Mutations in a minibinder against a Ruminococcus DUF4315 family protein

The target is a DUF4315 family protein from Ruminococcus, possibly a single domain of it.

Target sequence: MTRKETALDALNKKIPKLEEKINQDKQLLEELKAKREMLEVEALKKFLHDNGMTTEEIIAKLTASSVVHEQKIVMEDRKNVEH

Starting binder: MNAEETKERIEELQDIMRSLSEGQDLARANIEANRGDERAVAMYSNMLAILEYAYGVISRILPKLIRRYEMEVAAQ

All structures and binding effects described here are computational predictions, not measurements.

The first step combines G23L in the binder's first helix with R39Y in its second, and predicted affinity falls sharply. In the parent, G23 only grazes target I58 and L62, and R39 has no stable partner. The variant cannot be placed on the target with confidence. Leucine may crowd a spot where glycine leaves room, but the two mutations are not separated.

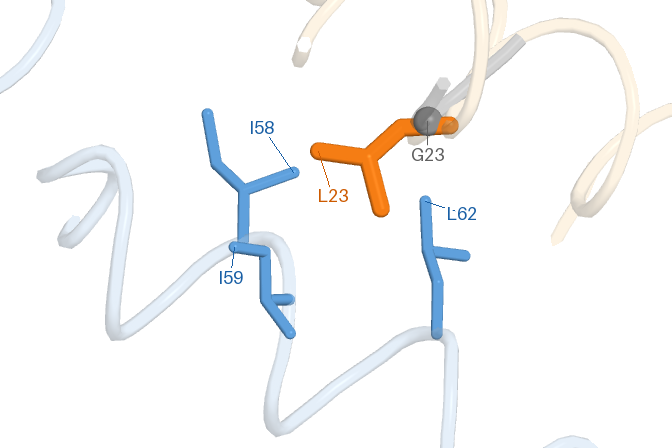
G23L beside target I58, I59 and L62, with the old residue in gray, the new one in orange and target residues in blue. Throughout, dashed lines are the polar contacts of just the one model drawn; the text goes by what most predictions agree on, which may be fewer bonds.

R68K, in the second helix, scores far below the parent. The arginine forms salt bridges with target E30 and E37, hydrogen bonds to the E30 backbone and lies against K33 and A34. With lysine there is no reliable binding mode. Since the charge is conserved, what matters is probably the guanidinium group, which reaches further and donates hydrogen bonds in several directions.

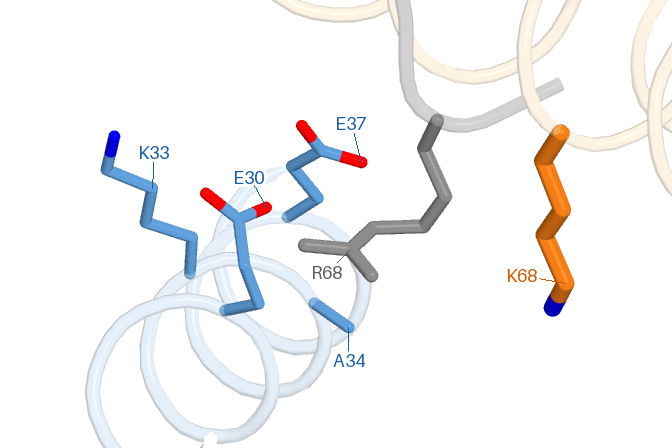
R68K with target E30, K33, A34 and E37.

With E12Y in the first helix, predicted binding is greatly reduced. The glutamate rests against target K45 and pairs with its charge, whereas the tyrosine variant has no well-defined position on the target. The lost salt bridge is a likely cause, although the ring's bulk could contribute.

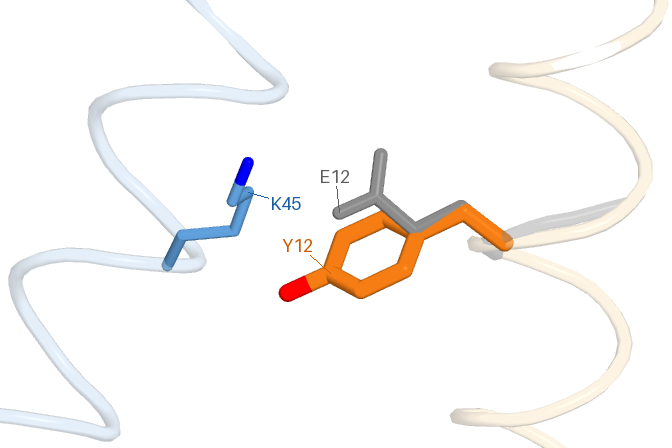
E12Y near target K45, with the variant overlaid on the parent's pose.

A27E, further along that helix, is predicted to be deleterious. The alanine sits against target L62, and the modelled complex becomes uncertain once it is replaced. A carboxylate is presumably a poor neighbour for leucine, which offers nothing in exchange for the water the charge must shed.

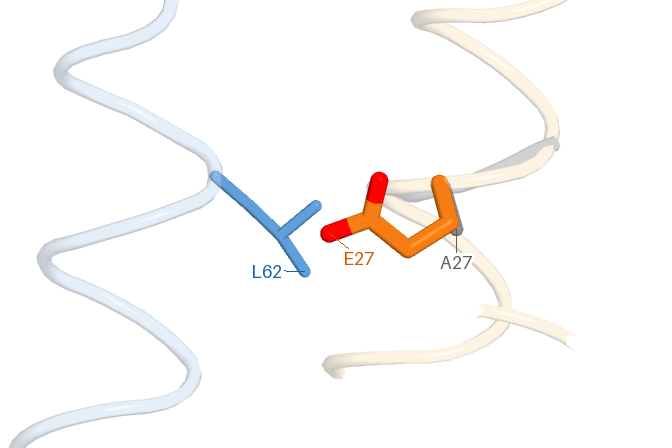
A27E beside target L62, with the variant superposed on the parent's pose.

The next step makes I61V in the second helix, and predicted affinity decreases. The isoleucine contacts target E40 and V41, while the valine variant cannot be positioned reliably. Valine is just one carbon smaller, which suggests that the site needs isoleucine's full reach.

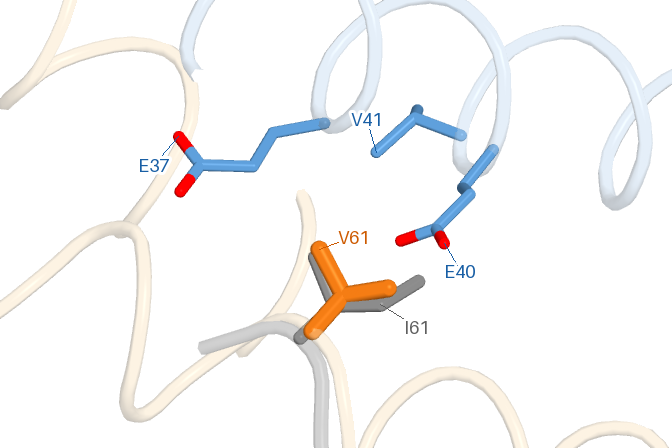
I61V with target E37, E40 and V41.

M47F, also in the second helix, leaves predicted binding essentially unchanged. Methionine lies against target M53, K61 and L62. Phenylalanine gives up the lysine but keeps the hydrophobic partners, which seems to be enough. The starting design remains the parent.

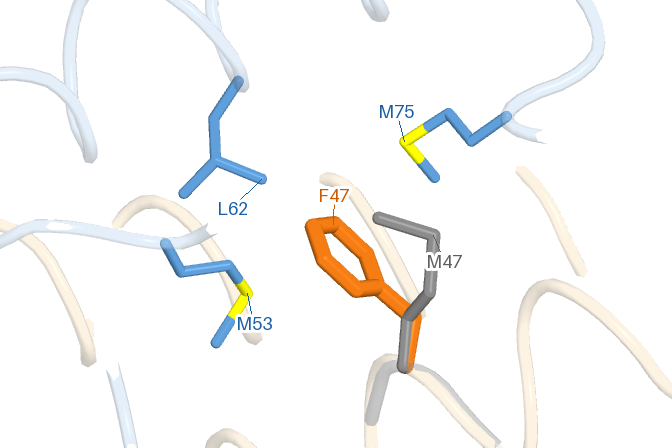
M47F with target M53, L62 and M75, the parent overlaid on the variant's pose.

When R9L in the first helix is paired with R39A in the second, predicted affinity rises. R9 leans on target M38, and the new leucine contacts target V41 instead. Binder M1 also picks up target M38, and binder M71 reaches target E30. Position 39 has no lasting contact before or after. A nonpolar side chain on a nonpolar patch is the natural reading, though neither mutation is tested alone. This variant becomes the parent.

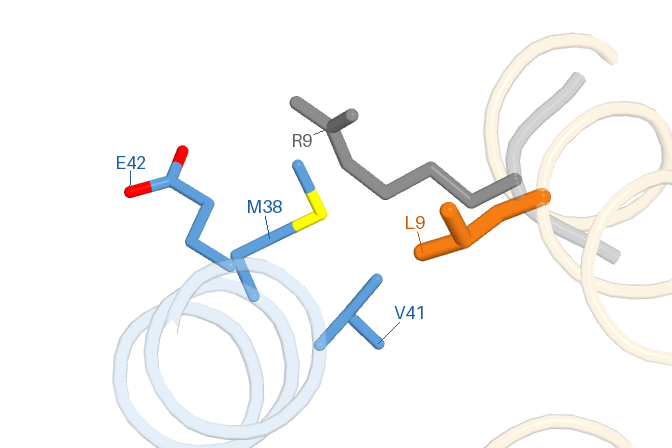
R9L with target M38, V41 and E42.

G23A together with M47I scores far below the new parent. Alanine, like glycine, only brushes target I58 and L62. Isoleucine at 47 keeps target L62 but loses M53 and K61, and binder M71 leaves target E30. A side chain branched close to the backbone may fail to span a patch that methionine and phenylalanine can cover, but the added methyl at 23 could share the blame.

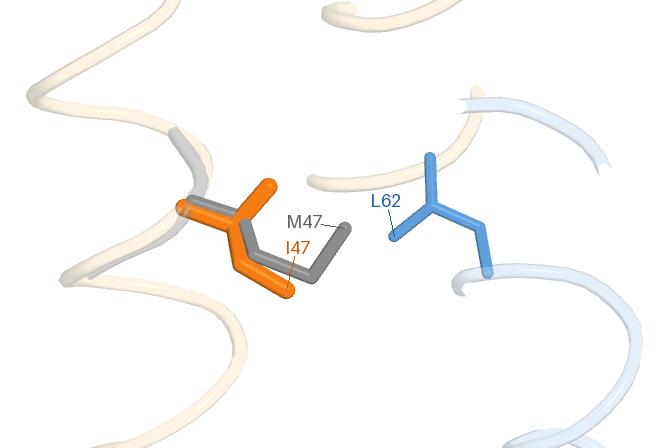
M47I beside target L62, with the parent superposed on the variant's pose.

A33Q, at the end of the first helix, is predicted to be neutral. The alanine has no consistent partner and the glutamine merely skims target S66, as one might expect at the rim of an interface. The parent is kept.

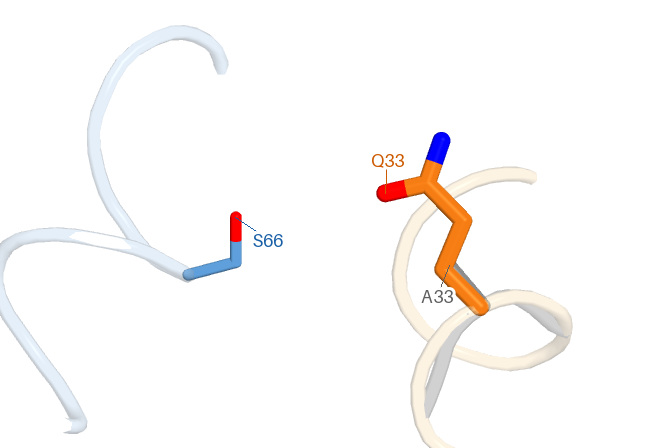
A33Q near target S66, with the parent overlaid on the variant's pose.

Making I16N and L26S in the first helix causes predicted affinity to fall steeply. I16 lightly touches target L48 and T55, and L26 sits against target L62. No dependable complex emerges for the variant. Both mutations put polar groups by largely hydrophobic surface, and both residues favor a helix less, so either could be responsible.

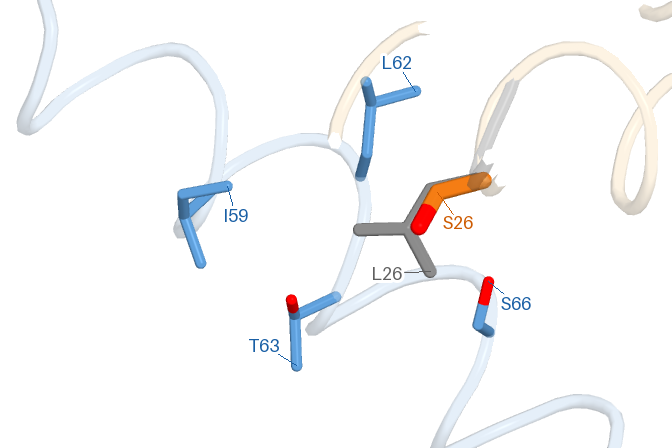
L26S with target I59, L62, T63 and S66, the variant overlaid on the parent's pose.

L51R, in the second helix, is predicted to be strongly deleterious. The leucine nestles against target M53 and I58, and with arginine the binder's placement becomes uncertain. The likely cost is forcing a long, charged side chain into a nonpolar site.

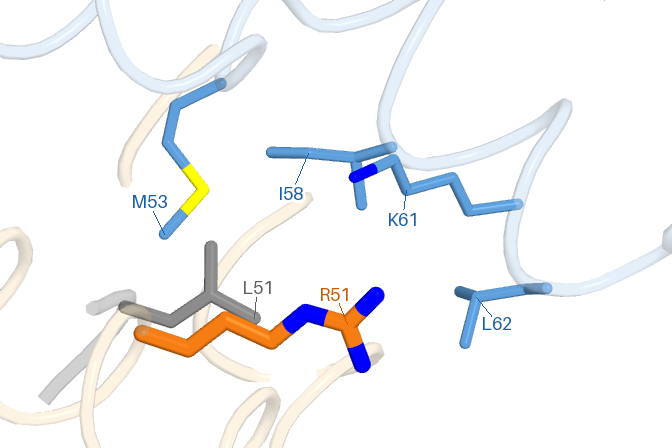
L51R with target M53, I58, K61 and L62.

For L65F, later in the same helix, predicted binding is sharply reduced. Leucine lies alongside target E37, and the phenylalanine variant yields no trustworthy pose. A rigid ring may not fit here, but the contacts do not establish that.

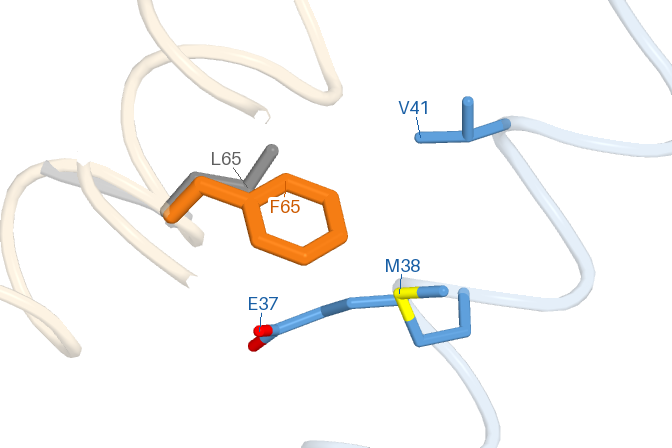
L65F with target E37, M38 and V41, the variant superposed on the parent's pose.

I58G removes a side chain from the middle of the second helix, and predicted affinity increases. Binder I58 presses on target L44, which glycine hardly reaches. The gains are on the first helix: I16 meets target K45, S19 hydrogen bonds to target T55, and L20 settles against target L48. Meanwhile binder L13 loses target V41, and binder M71 loses target E30. Glycine usually destabilizes a helix, so perhaps removing bulk lets the binder seat itself well enough to outweigh that cost. I58G joins R9L and R39A in the parent.

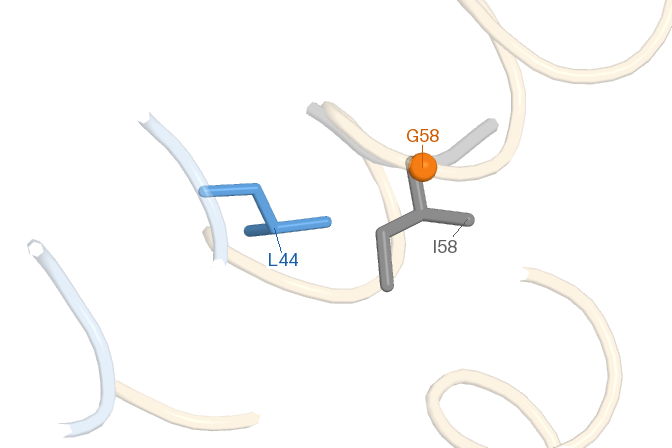
Binder mutation I58G beside target L44.

L65R and R68Y, about a turn apart on the second helix, together score below the parent. R65 forms a salt bridge with target E37, hydrogen bonds to the backbone of A34 and contacts M38 and V41. Y68, however, holds nothing steadily, so the links to target E30 and K33 disappear. Binder I61 and L62 gain hydrophobic contacts, while binder M1 and L9 lose target M38. The new arginine apparently cannot make up for what is given away.

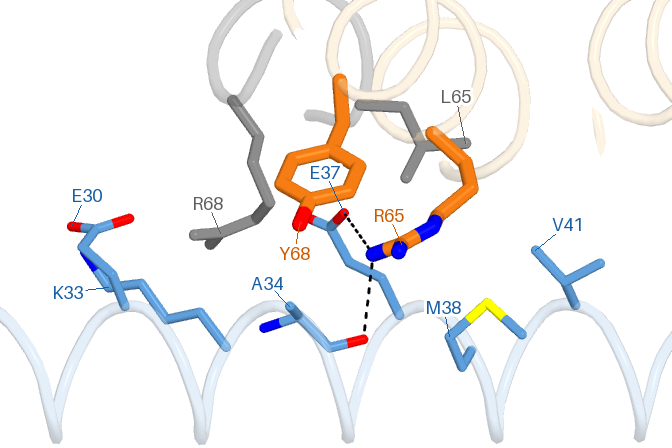
L65R and R68Y with target E30, K33, A34, E37, M38 and V41.

Predicted affinity decreases with G23Y in the first helix and Y44F in the second. Y23 hydrogen bonds to target T55 and lies against both it and target I58, but binder S19 loses its hold on T55 and binder A27 leaves target L62. F44, lacking the hydroxyl, keeps target L62 and loses S65. The tyrosine at 23 may wedge the first helix away, though its effect cannot be told apart from that of Y44F.

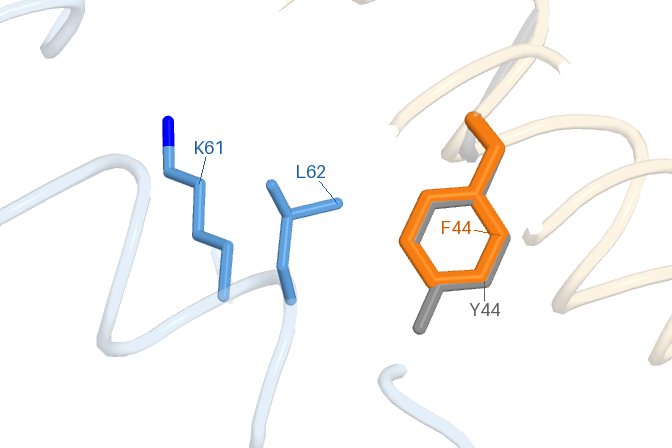
Y44F with target K61 and L62, the parent overlaid on the variant's pose.

K64D reverses a charge on the second helix and scores about level with the parent. Lysine forms a salt bridge with target E40 and rests on E37. Aspartate still touches E37, but brings a negative charge close to both glutamates, and binder R68 loses some packing against E37. These contacts do not explain the neutral result, although solvent may screen the charges. The mutation is not carried forward.

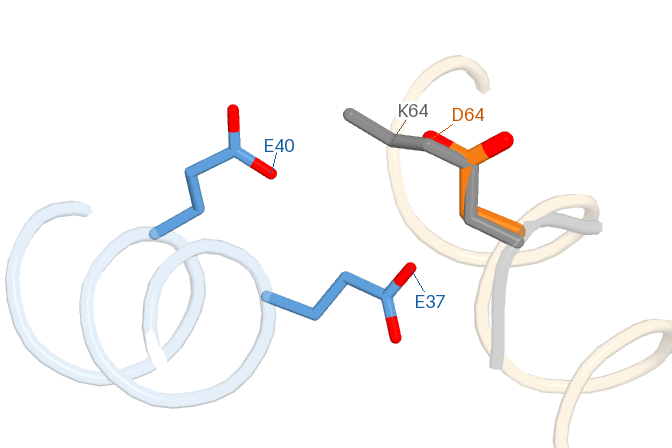
K64D with target E37 and E40.

With L20E and A33E, both in the first helix, predicted binding is about unchanged. Leucine's packing against target L48 gives way to glancing contacts with target L44, L48 and I58. Position 33 trades a light touch on target H69 for one on S66, and binder I50 gains target M53. Perhaps neither glutamate is buried enough to carry much penalty. The parent stays as it is.

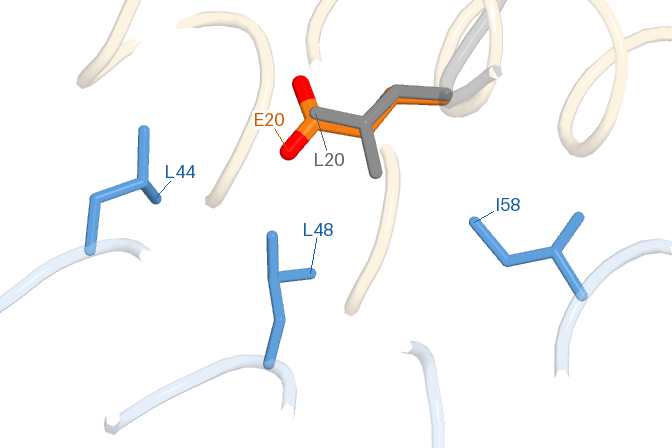
L20E with target L44, L48 and I58.

The pair N46R and L51M, in the second helix, is predicted to be neutral and is not adopted. Position 46 finds no regular partner with either residue. Methionine at 51 preserves the contacts with target M53 and I58, although binder A27 loses target L62. Set beside L51R, this suggests that nonpolar character matters more at 51 than exact shape.

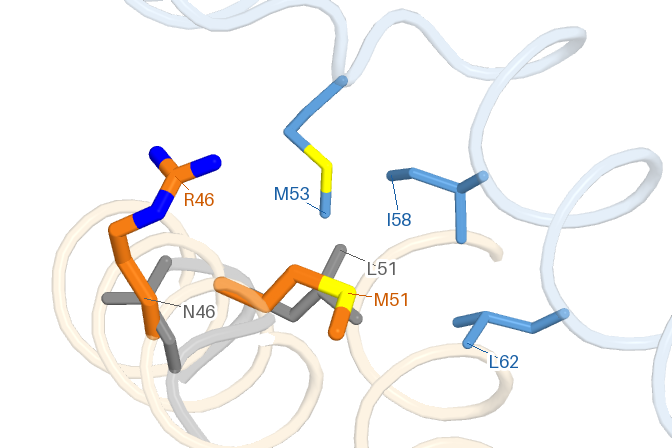
L51M and N46R with target M53, I58 and L62.

The best design overall carries R9L, R39A and I58G. It scores far above the start, and its interface is predicted with confidence.

Final binder: MNAEETKELIEELQDIMRSLSEGQDLARANIEANRGDEAAVAMYSNMLAILEYAYGVGSRILPKLIRRYEMEVAAQ

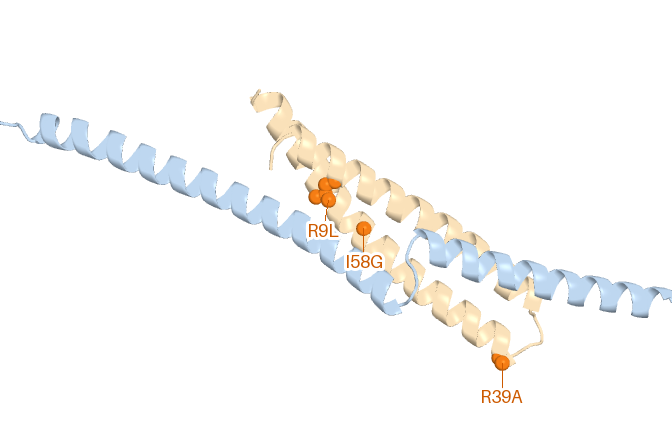
The whole final complex, with the target in pale blue, the binder in pale orange and the side chains that differ from the start as orange spheres.

The predictions favor a binder that lays a hydrophobic face along target M38, V41, L44, F47, L48, M53, I58 and L62. On the binder, that means methionine or phenylalanine at 47, leucine or methionine at 51, isoleucine over valine at 61, and alanine over glutamate at 27. Leucines at 9 and 26 and tyrosine at 44 also look favorable, though the evidence comes from paired mutations. Binder I50, Y53, A54 and V57 cover the middle of this face but are untested.

Among the polar contacts, the predictions favor arginine at 68, facing target E30 and E37, and glutamate at 12, facing target K45. Binder positions 33 and 64 appear tolerant. Leaving room also seems to matter: glycine scores above isoleucine at 58, and every variant that replaces G23 scores lower, albeit always with a second mutation. The changes predicted to be worth avoiding are arginine at 51, glutamate at 27, an aromatic ring at 12 or 65, a shorter side chain at 61, and even the conservative exchange of R68 for lysine.